The target is an Archease domain-containing protein.

Target sequence: MGTIELLDHTADVGLQVHGRDLDDLFRTCAQGLMDYVVANRHEVRTEVVESVSLRADSPEELLMAWLSELIFRVETRQRVYAMFQVQVAEHGKSLTAELLGEPIDPHRHLLDHEVKAVTRHDFQLSRTDQGWTARFILDI

Starting nanobody, numbered sequentially along the chain: EVQLVESGGGLVQAGESLRLSCAASGSIFGILQWGWYRQPPGKQREGVAAITDFGYELYAESVKGRFAISKANAKNTVYLQMNSLRPEDTAVYYCKVVQSGNKYWGQGTQVTVSS

Modelled complex:
């Protein structure tokens, strides 16, 4: 008789996000990602402003690109962000944003988790009666 | 386990180009992202470029427009085309792979850009 062992893959976390419109959804996704990275996001200062401009063929691809861009910037610029100003246009195919934050300071920032990538597994972006909802998994 | 082997480094003059390669082997299913990092002399390792498993390309600001990342899925190989090289691009270049909560690194390849 063969046996099966389920391996615990605790290398990811799922987020479900609601927004009133795509601007609000994309902003809230960024906030959720950053809350997971830095537990005291409300104490991150807005000393530096970074601009982002993205294009994609669909709202789903745009959201995946947006999350990937943020993850990359945290790692490569060694920054965390407190606030996001986001405009989504062209029916979810274009994004411009400003990221307001500061360099990571291990003495002030409660860095809870490293986020390594966003995955395509269980990635969803849907319109609802009250706006939009997104579900995605982060590799940690 | 994923094993990574970089190649293509060398000595070049400013303004010239190089192409780096990184071949992946081992348990290569489920790779989420390939990346290139570099460690300049006496400095911390820094991110240069990455490409996700859905094809989105990411670049550090200092290399945008000069460097291009690509992958050949049939060969399990990622490339970094480095154009218009500058002395400040001098570094050991490392390949990185993200897979299911793990990061795997290559041994690095030296790139030296003389003025």
């Amino acid at each position: 008789m063969g046996t099966i062992e389920l391996l615990d893959h605790t290398a990811d976390v799922g987020l479900q996000v609601h927004g009133r419109d795509l601007d609000d959804l994309f902003r809230t996704c960024a906030q959720g990602l950053m809350d997971y990275v830095v537990a005291n996001r409300h104490e991150v200062r807005t000393e530096v402003v970074e601009s982002v401009s993205l294009r994609a063929d669909s709202p789903e691809e745009l959201l995946m690109a947006w999350l990937s861009e943020l993850i990359f910037r945290v790692e490569t610029r060694q920054r965390v962000y407190a606030m996001f100003q986001v405009q989504v246009a062209e029916h979810g195919k274009s994004l411009t944003a400003e990221l307001l934050g500061e360099p990571i300071d291990p003495h002030r920032h409660l860095l809870d988790h490293e986020v390594k990538a966003v995955t395509r597994h269980d990635f969803q972006l849907s319109r609802t009666d009250q706006g939009w909802t997104a579900r995605f998994i982060l590799d940690i | 386990e994923v094993q990574l082997v970089e190649s293509g480094g060398g000595l070049v003059q400013a303004g010239e180009s190089l192409r780096l390669s990184c071949a992946a082997s081992g348990s290569i299913f489920g790779i989420l992202q390939w990346g290139w990092y570099r460690q300049p002399p006496g400095k911390q390792r820094e991110g240069v470029a990455a490409i996700t498993d859905f094809g989105y390309e990411l670049y550090a600001e200092s290399v945008k427009g000069r460097f291009a990342i690509s992958k050949a899925n049939a060969k399990n190989t990622v490339y970094l085309q480095m154009n218009s090289l500058r002395p400040e691009d001098t570094a050991v270049y490392y390949c990185k792979v993200v897979q299911s909560g793990n990061k795997y690194w290559g041994q690095g390849t030296q790139v030296t850009v003389s003025s």

All structures and outcomes here are computed rather than measured, with each effect drawn from a comparison of predicted interfaces.

The first candidate is F54R/L58G, in the binder's CDR2. F54 rests against target M64, V118 and R120, and L58 against the helical S68, E69 and F72. The predicted effect is strongly negative, and no reliable complex emerges. Arginine may be repelled by R120, while glycine gives up a hydrophobic side chain.

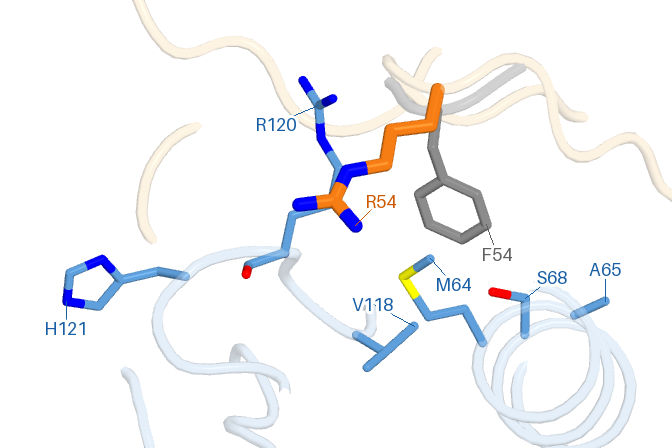
F54R overlaid on the earlier pose near target M64, V118 and R120, with the old side chain gray, the new orange and the target blue. These views use one predicted model apiece and draw its polar contacts as dashes; the discussion ignores those that don't recur across predictions.

F54I/S100K changes the same phenylalanine along with a CDR3 serine that grazes target H9 and D139. By the model, binding is far less likely, and the pose is uncertain. Isoleucine is hydrophobic but may be no substitute for a flat ring, though the lysine could also be responsible.

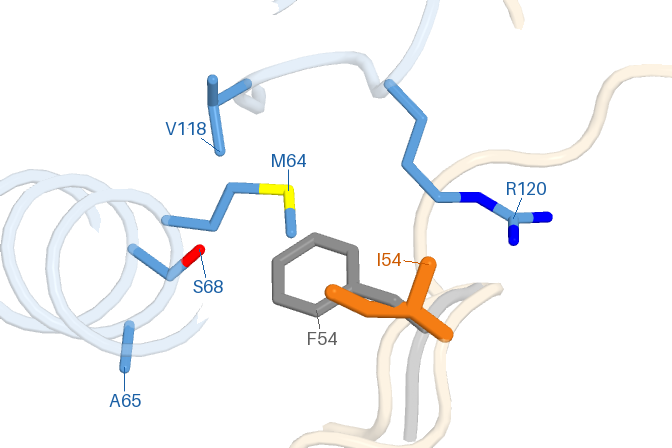
F54I overlaid on the earlier pose near target M64, V118 and R120.

Y56W/G101L alters a CDR2 tyrosine that contacts target A65 and hydrogen-bonds to E69, and a CDR3 glycine whose backbone bonds to K116 and D139. The modelled interaction gets much weaker, with no dependable placement. Either larger residue could crowd out a hydrogen bond.

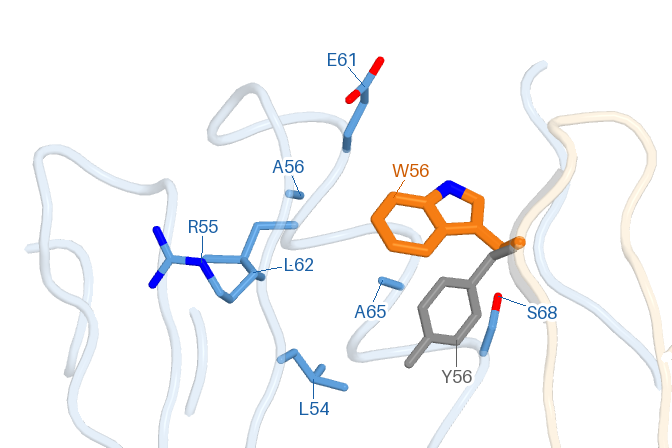
Y56W overlaid on the earlier pose near target L54, A65 and S68.

Y56F/S100K removes the hydroxyl that bonds to target E69 and lengthens the serine near D139. The predicted effect is negative. F56 contacts target L54 and A65 but cannot make the hydrogen bond, and K100 only brushes D12 and D139. Binder D53 also loses its salt bridge to R120, and G101 its bond to K116, so the cost seems spread across the interface.

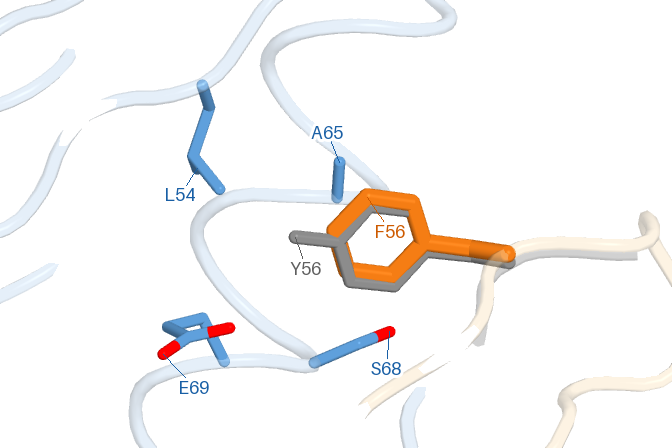
Y56F with target L54, A65 and E69.

L58Y/S100I replaces the leucine on target S68, E69 and F72 and the loosely engaged serine near H9 and D139. This candidate is much less likely to bind, by the model, and has no trustworthy pose. Tyrosine may be too bulky against the helix, but its effect cannot be separated from isoleucine's.

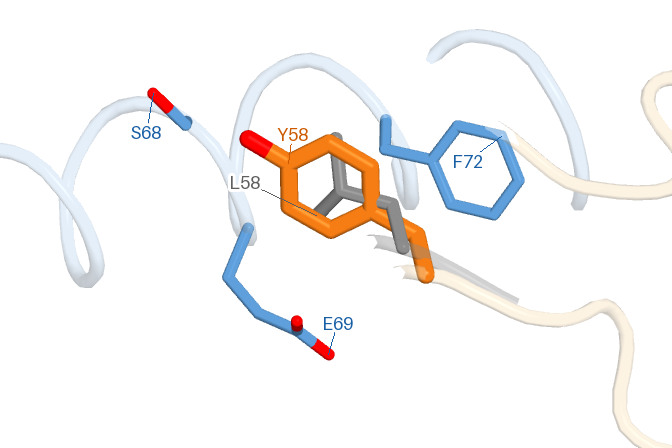
L58Y with target S68, E69 and F72.

In Y56M/S100F, the tyrosine on target A65 and E69 changes along with that same serine. The predicted effect is sharply negative, leaving the binder's position unresolved. Methionine offers neither ring nor hydroxyl, which may account for part of the loss.

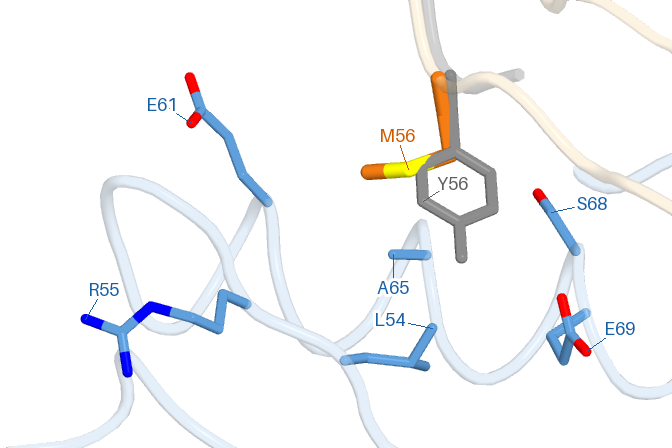
Y56M with target L54, A65 and E69.

D53N/F54M acts on the CDR2 aspartate paired with target R120 and the ring beside M64, V118 and R120. The modelled interaction weakens greatly, and no convincing complex forms. Losing both a negative charge and an aromatic face plausibly loosens the hold on R120.

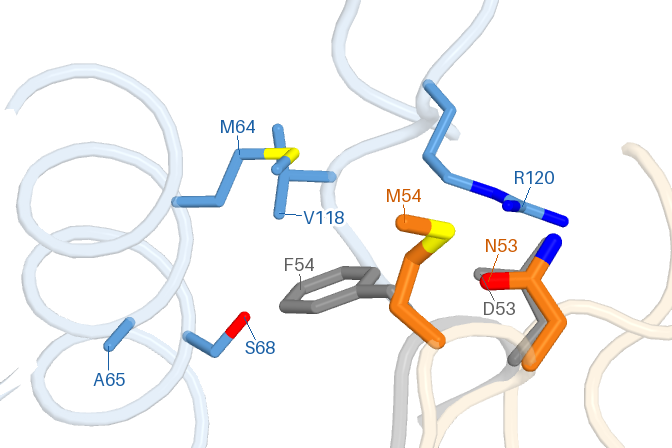
D53N/F54M overlaid on the earlier pose near target M64, V118 and R120.

L58M/Y59W changes the leucine on target S68, E69 and F72 and a CDR2 tyrosine that skims F72. The predicted effect is positive, and this becomes the incumbent. M58 contacts S68 and F72, while W59 stays peripheral. Binder Y56 now also leans on target L54, S68 and E69, and binder K64 no longer sits close to the like-charged R73. Flexible methionine may let CDR2 settle better, although neither mutation is tested alone.

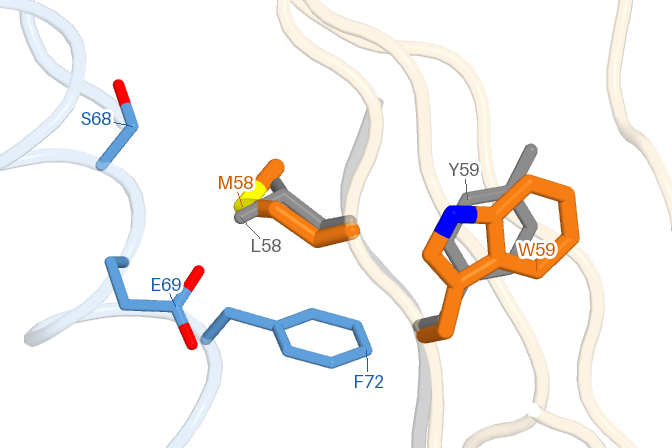
L58M/Y59W with target S68, E69 and F72.

S100K/G101F alters the serine at the edge of target D139 and the glycine bonded to K116 and D139. Binding becomes far less likely than for the incumbent, by the model, with no credible pose. A large ring may prevent the close approach that glycine's backbone needs.

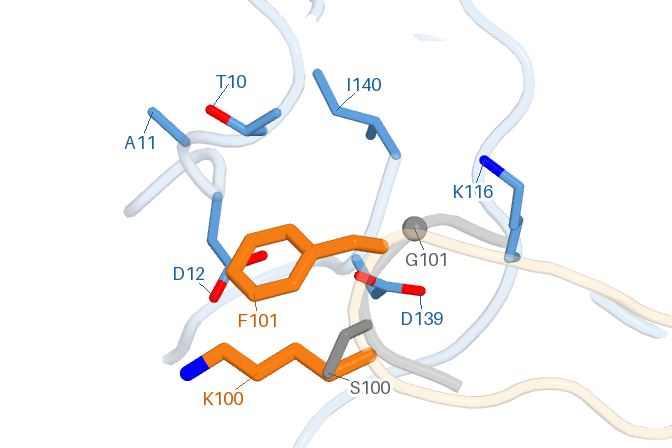
S100K/G101F with target D12, K116 and D139.

D53N/F54Y changes the aspartate, now only lightly touching target R120, and the ring on M64, V118 and R120. The predicted effect is heavily negative, and the placement is unreliable. Keeping a ring is not enough here: the added hydroxyl, the lost charge or both may be at fault.

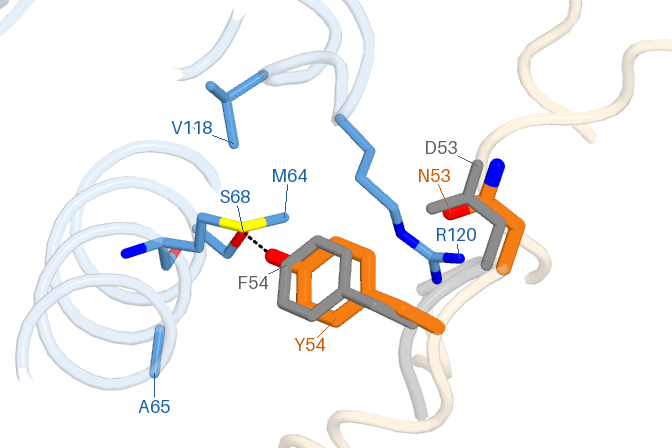
D53N/F54Y with target M64, V118 and R120.

Y56W/V98T replaces the tyrosine spanning target L54, A65, S68 and E69 and a CDR3 valine against K116. The modelled interaction is much weaker. T98 still meets K116 and M58 picks up E69, but W56 keeps only L54 and A65. The missing hydrogen bond to E69 is a likely contributor.

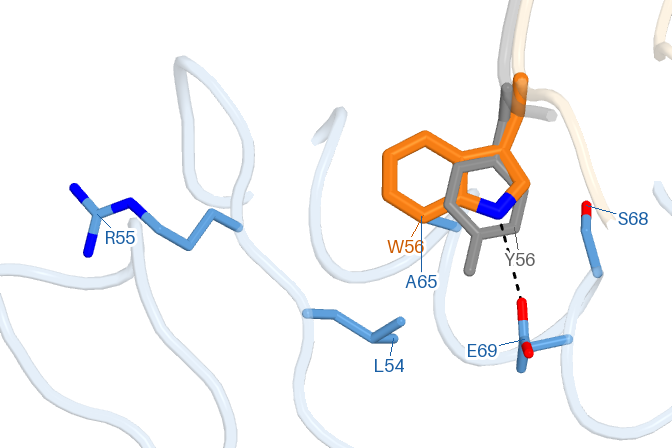
Y56W with target L54, A65, S68 and E69.

N102R/K103Y lies in CDR3, where N102 grazes target K116 and D139, and K103 forms a salt bridge with E114 while lying against K116. By the model, this candidate is more likely to bind, and it takes over as incumbent. R102 remains marginal, whereas Y103 hydrogen-bonds to E114 and rests on both E114 and K116. A ring probably suits K116 better than another positive charge does, though R102 may contribute.

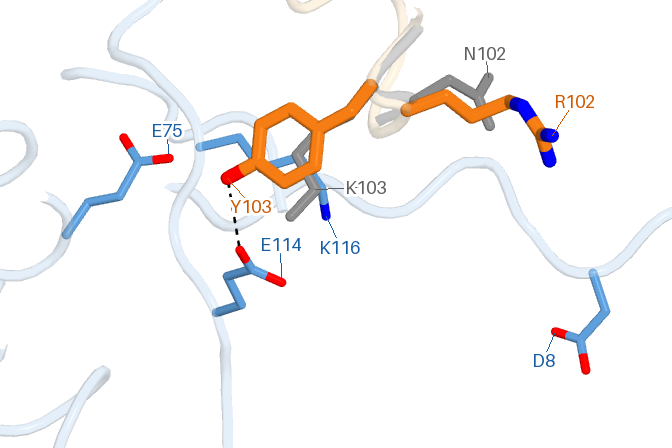
N102R/K103Y with target E114 and K116.

W59Y/K96R restores the original residue at the fringe of target F72 and changes the CDR3 lysine paired with E75. The modelled interaction gets stronger, so both mutations join the incumbent. R96 keeps the salt bridge, Y59 hardly touches F72, and binder K64 returns near target R73. Arginine's broad charged tip may suit E75, but the contacts do not explain the gain.

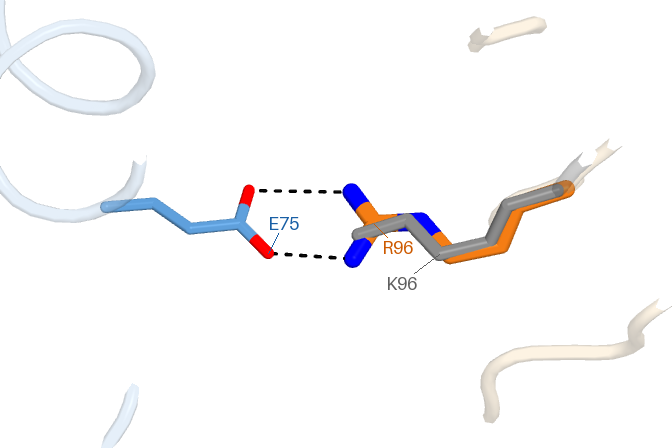
K96R with target E75.

M58V/G101D changes the methionine on target S68 and F72 and the glycine bonded to K116 and D139. The result is a large negative predicted effect. V58 trades S68 for E69. D101 keeps the backbone bond to D139 and reaches I140, but loses the bond to K116 and brings its charge close to the acidic D12 and D139, where repulsion is likely.

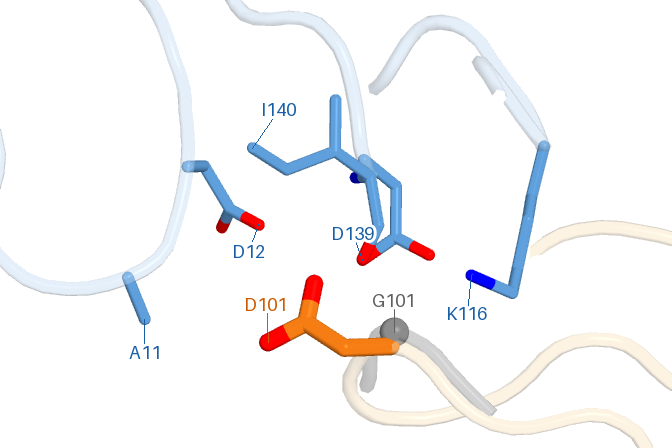
G101D with target D12, K116, D139 and I140.

F54V/R102T shortens the phenylalanine, now on target M64, A65 and R120, and the arginine skirting K116 and D139. The model makes binding much less likely and cannot place the nanobody with confidence. Valine probably covers too little of this patch, consistent with the other paired losses of F54.

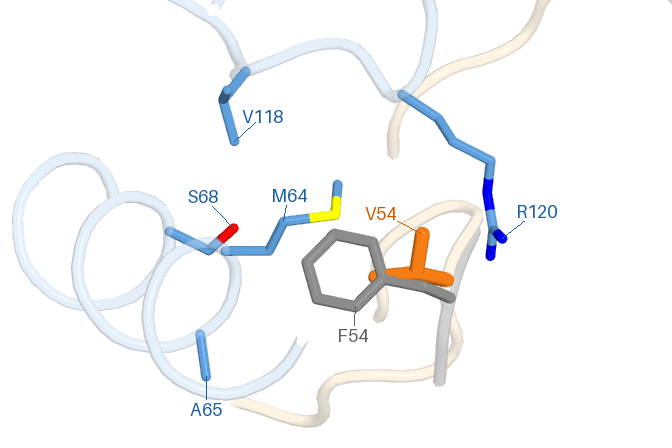
F54V with target M64, A65 and R120.

Q33V/Y56N alters a CDR1 glutamine that brushes target K116 and the tyrosine contacting L54, A65 and E69. The modelled interaction weakens. V33 makes only glancing contact with K116 and A117, and N56 retains just A65. Asparagine is polar but apparently too short to reach E69.

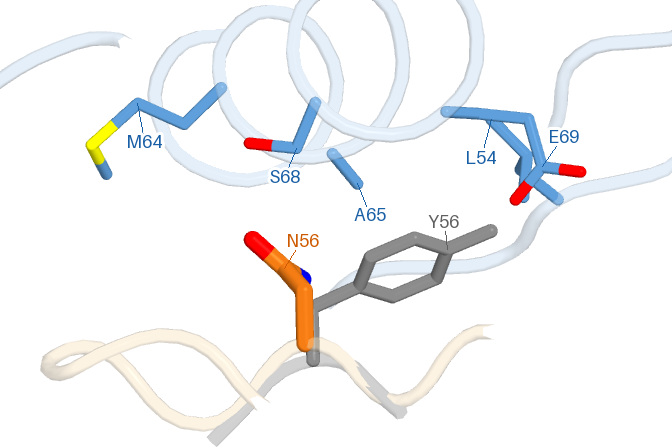
Y56N with target L54, A65 and E69.

Y56D/Y103F replaces the tyrosines that hydrogen-bond to target E69 and E114, respectively. The predicted effect is severely negative, with no dependable pose. Both hydroxyls are gone, and aspartate may also be repelled by E69.

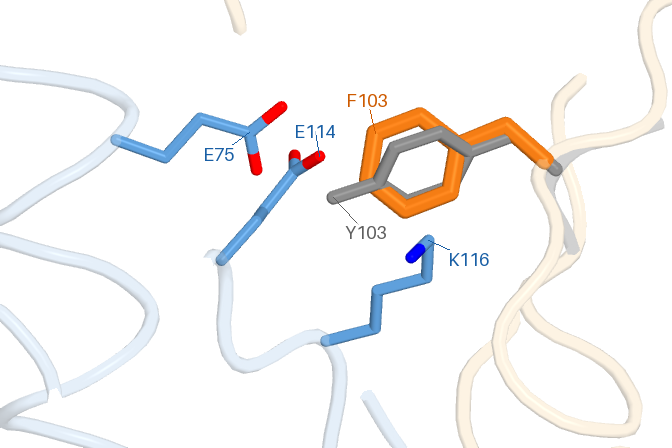
Y103F overlaid on the earlier pose near target E114 and K116.

V98E/G101V changes the valine against target K116 and the glycine bonded to K116 and D139. The modelled interaction gets far weaker. E98 still contacts K116 but lies near the like-charged D139. V101 touches I140 and loses the backbone bonds, while Y103 no longer rests on E114. Repulsion and crowding could each disturb CDR3.

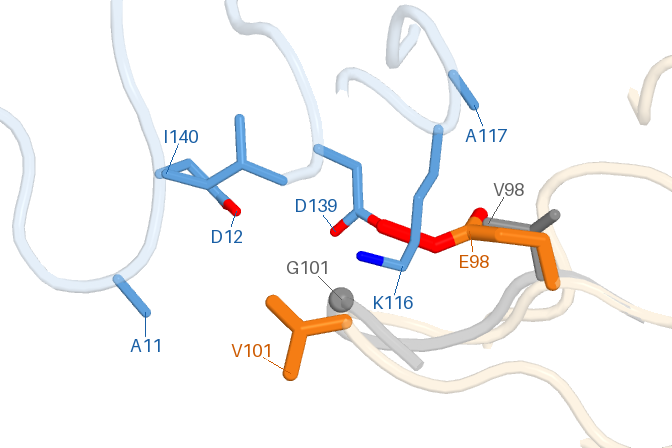
V98E/G101V with target K116, D139 and I140.

The best design overall carries L58M/K96R/N102R/K103Y. Its interface is confidently predicted, and by the model it is far more likely to bind than the starting nanobody.

Final sequence: EVQLVESGGGLVQAGESLRLSCAASGSIFGILQWGWYRQPPGKQREGVAAITDFGYEMYAESVKGRFAISKANAKNTVYLQMNSLRPEDTAVYYCRVVQSGRYYWGQGTQVTVSS

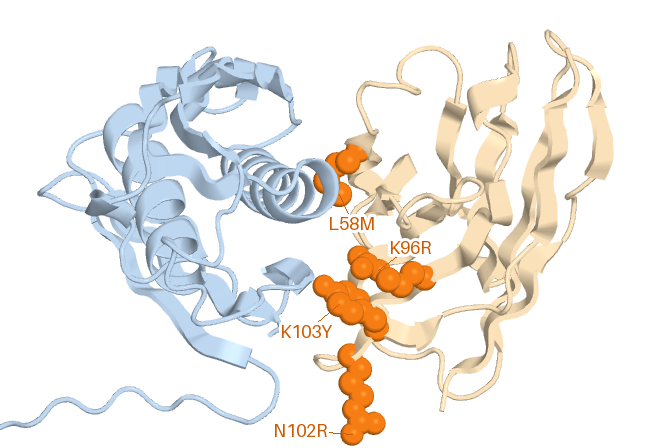
The final complex, with the target pale blue, the binder pale orange and the side chains that differ from the start as orange spheres.

On the target's helical surface, the predictions favor phenylalanine at binder position 54 against M64, A65 and R120, with D53 beside it to pair with R120. They favor tyrosine at 56, whose hydroxyl reaches E69, and flexible, nonpolar methionine at 58 over S68 and F72. Target E75 takes a positive partner, R96, and a hydrogen bond from Y37. Binder A50 on target F72 and binder E61 paired with R77 also contribute contacts, though neither was varied.

Along the target's strands, the favored arrangement has binder L32, also unvaried, on A117, T119 and D139, and V98 against K116. Glycine at 101 lets the backbone bond to K116 and D139, and tyrosine at 103 engages E114 and K116.

The predictions argue against replacing F54, Y56 or G101, placing acidic side chains near target D12 and D139, and enlarging S100. Because every candidate carries paired mutations, these preferences are inferences, firmest where different replacements at one position repeatedly fare worse.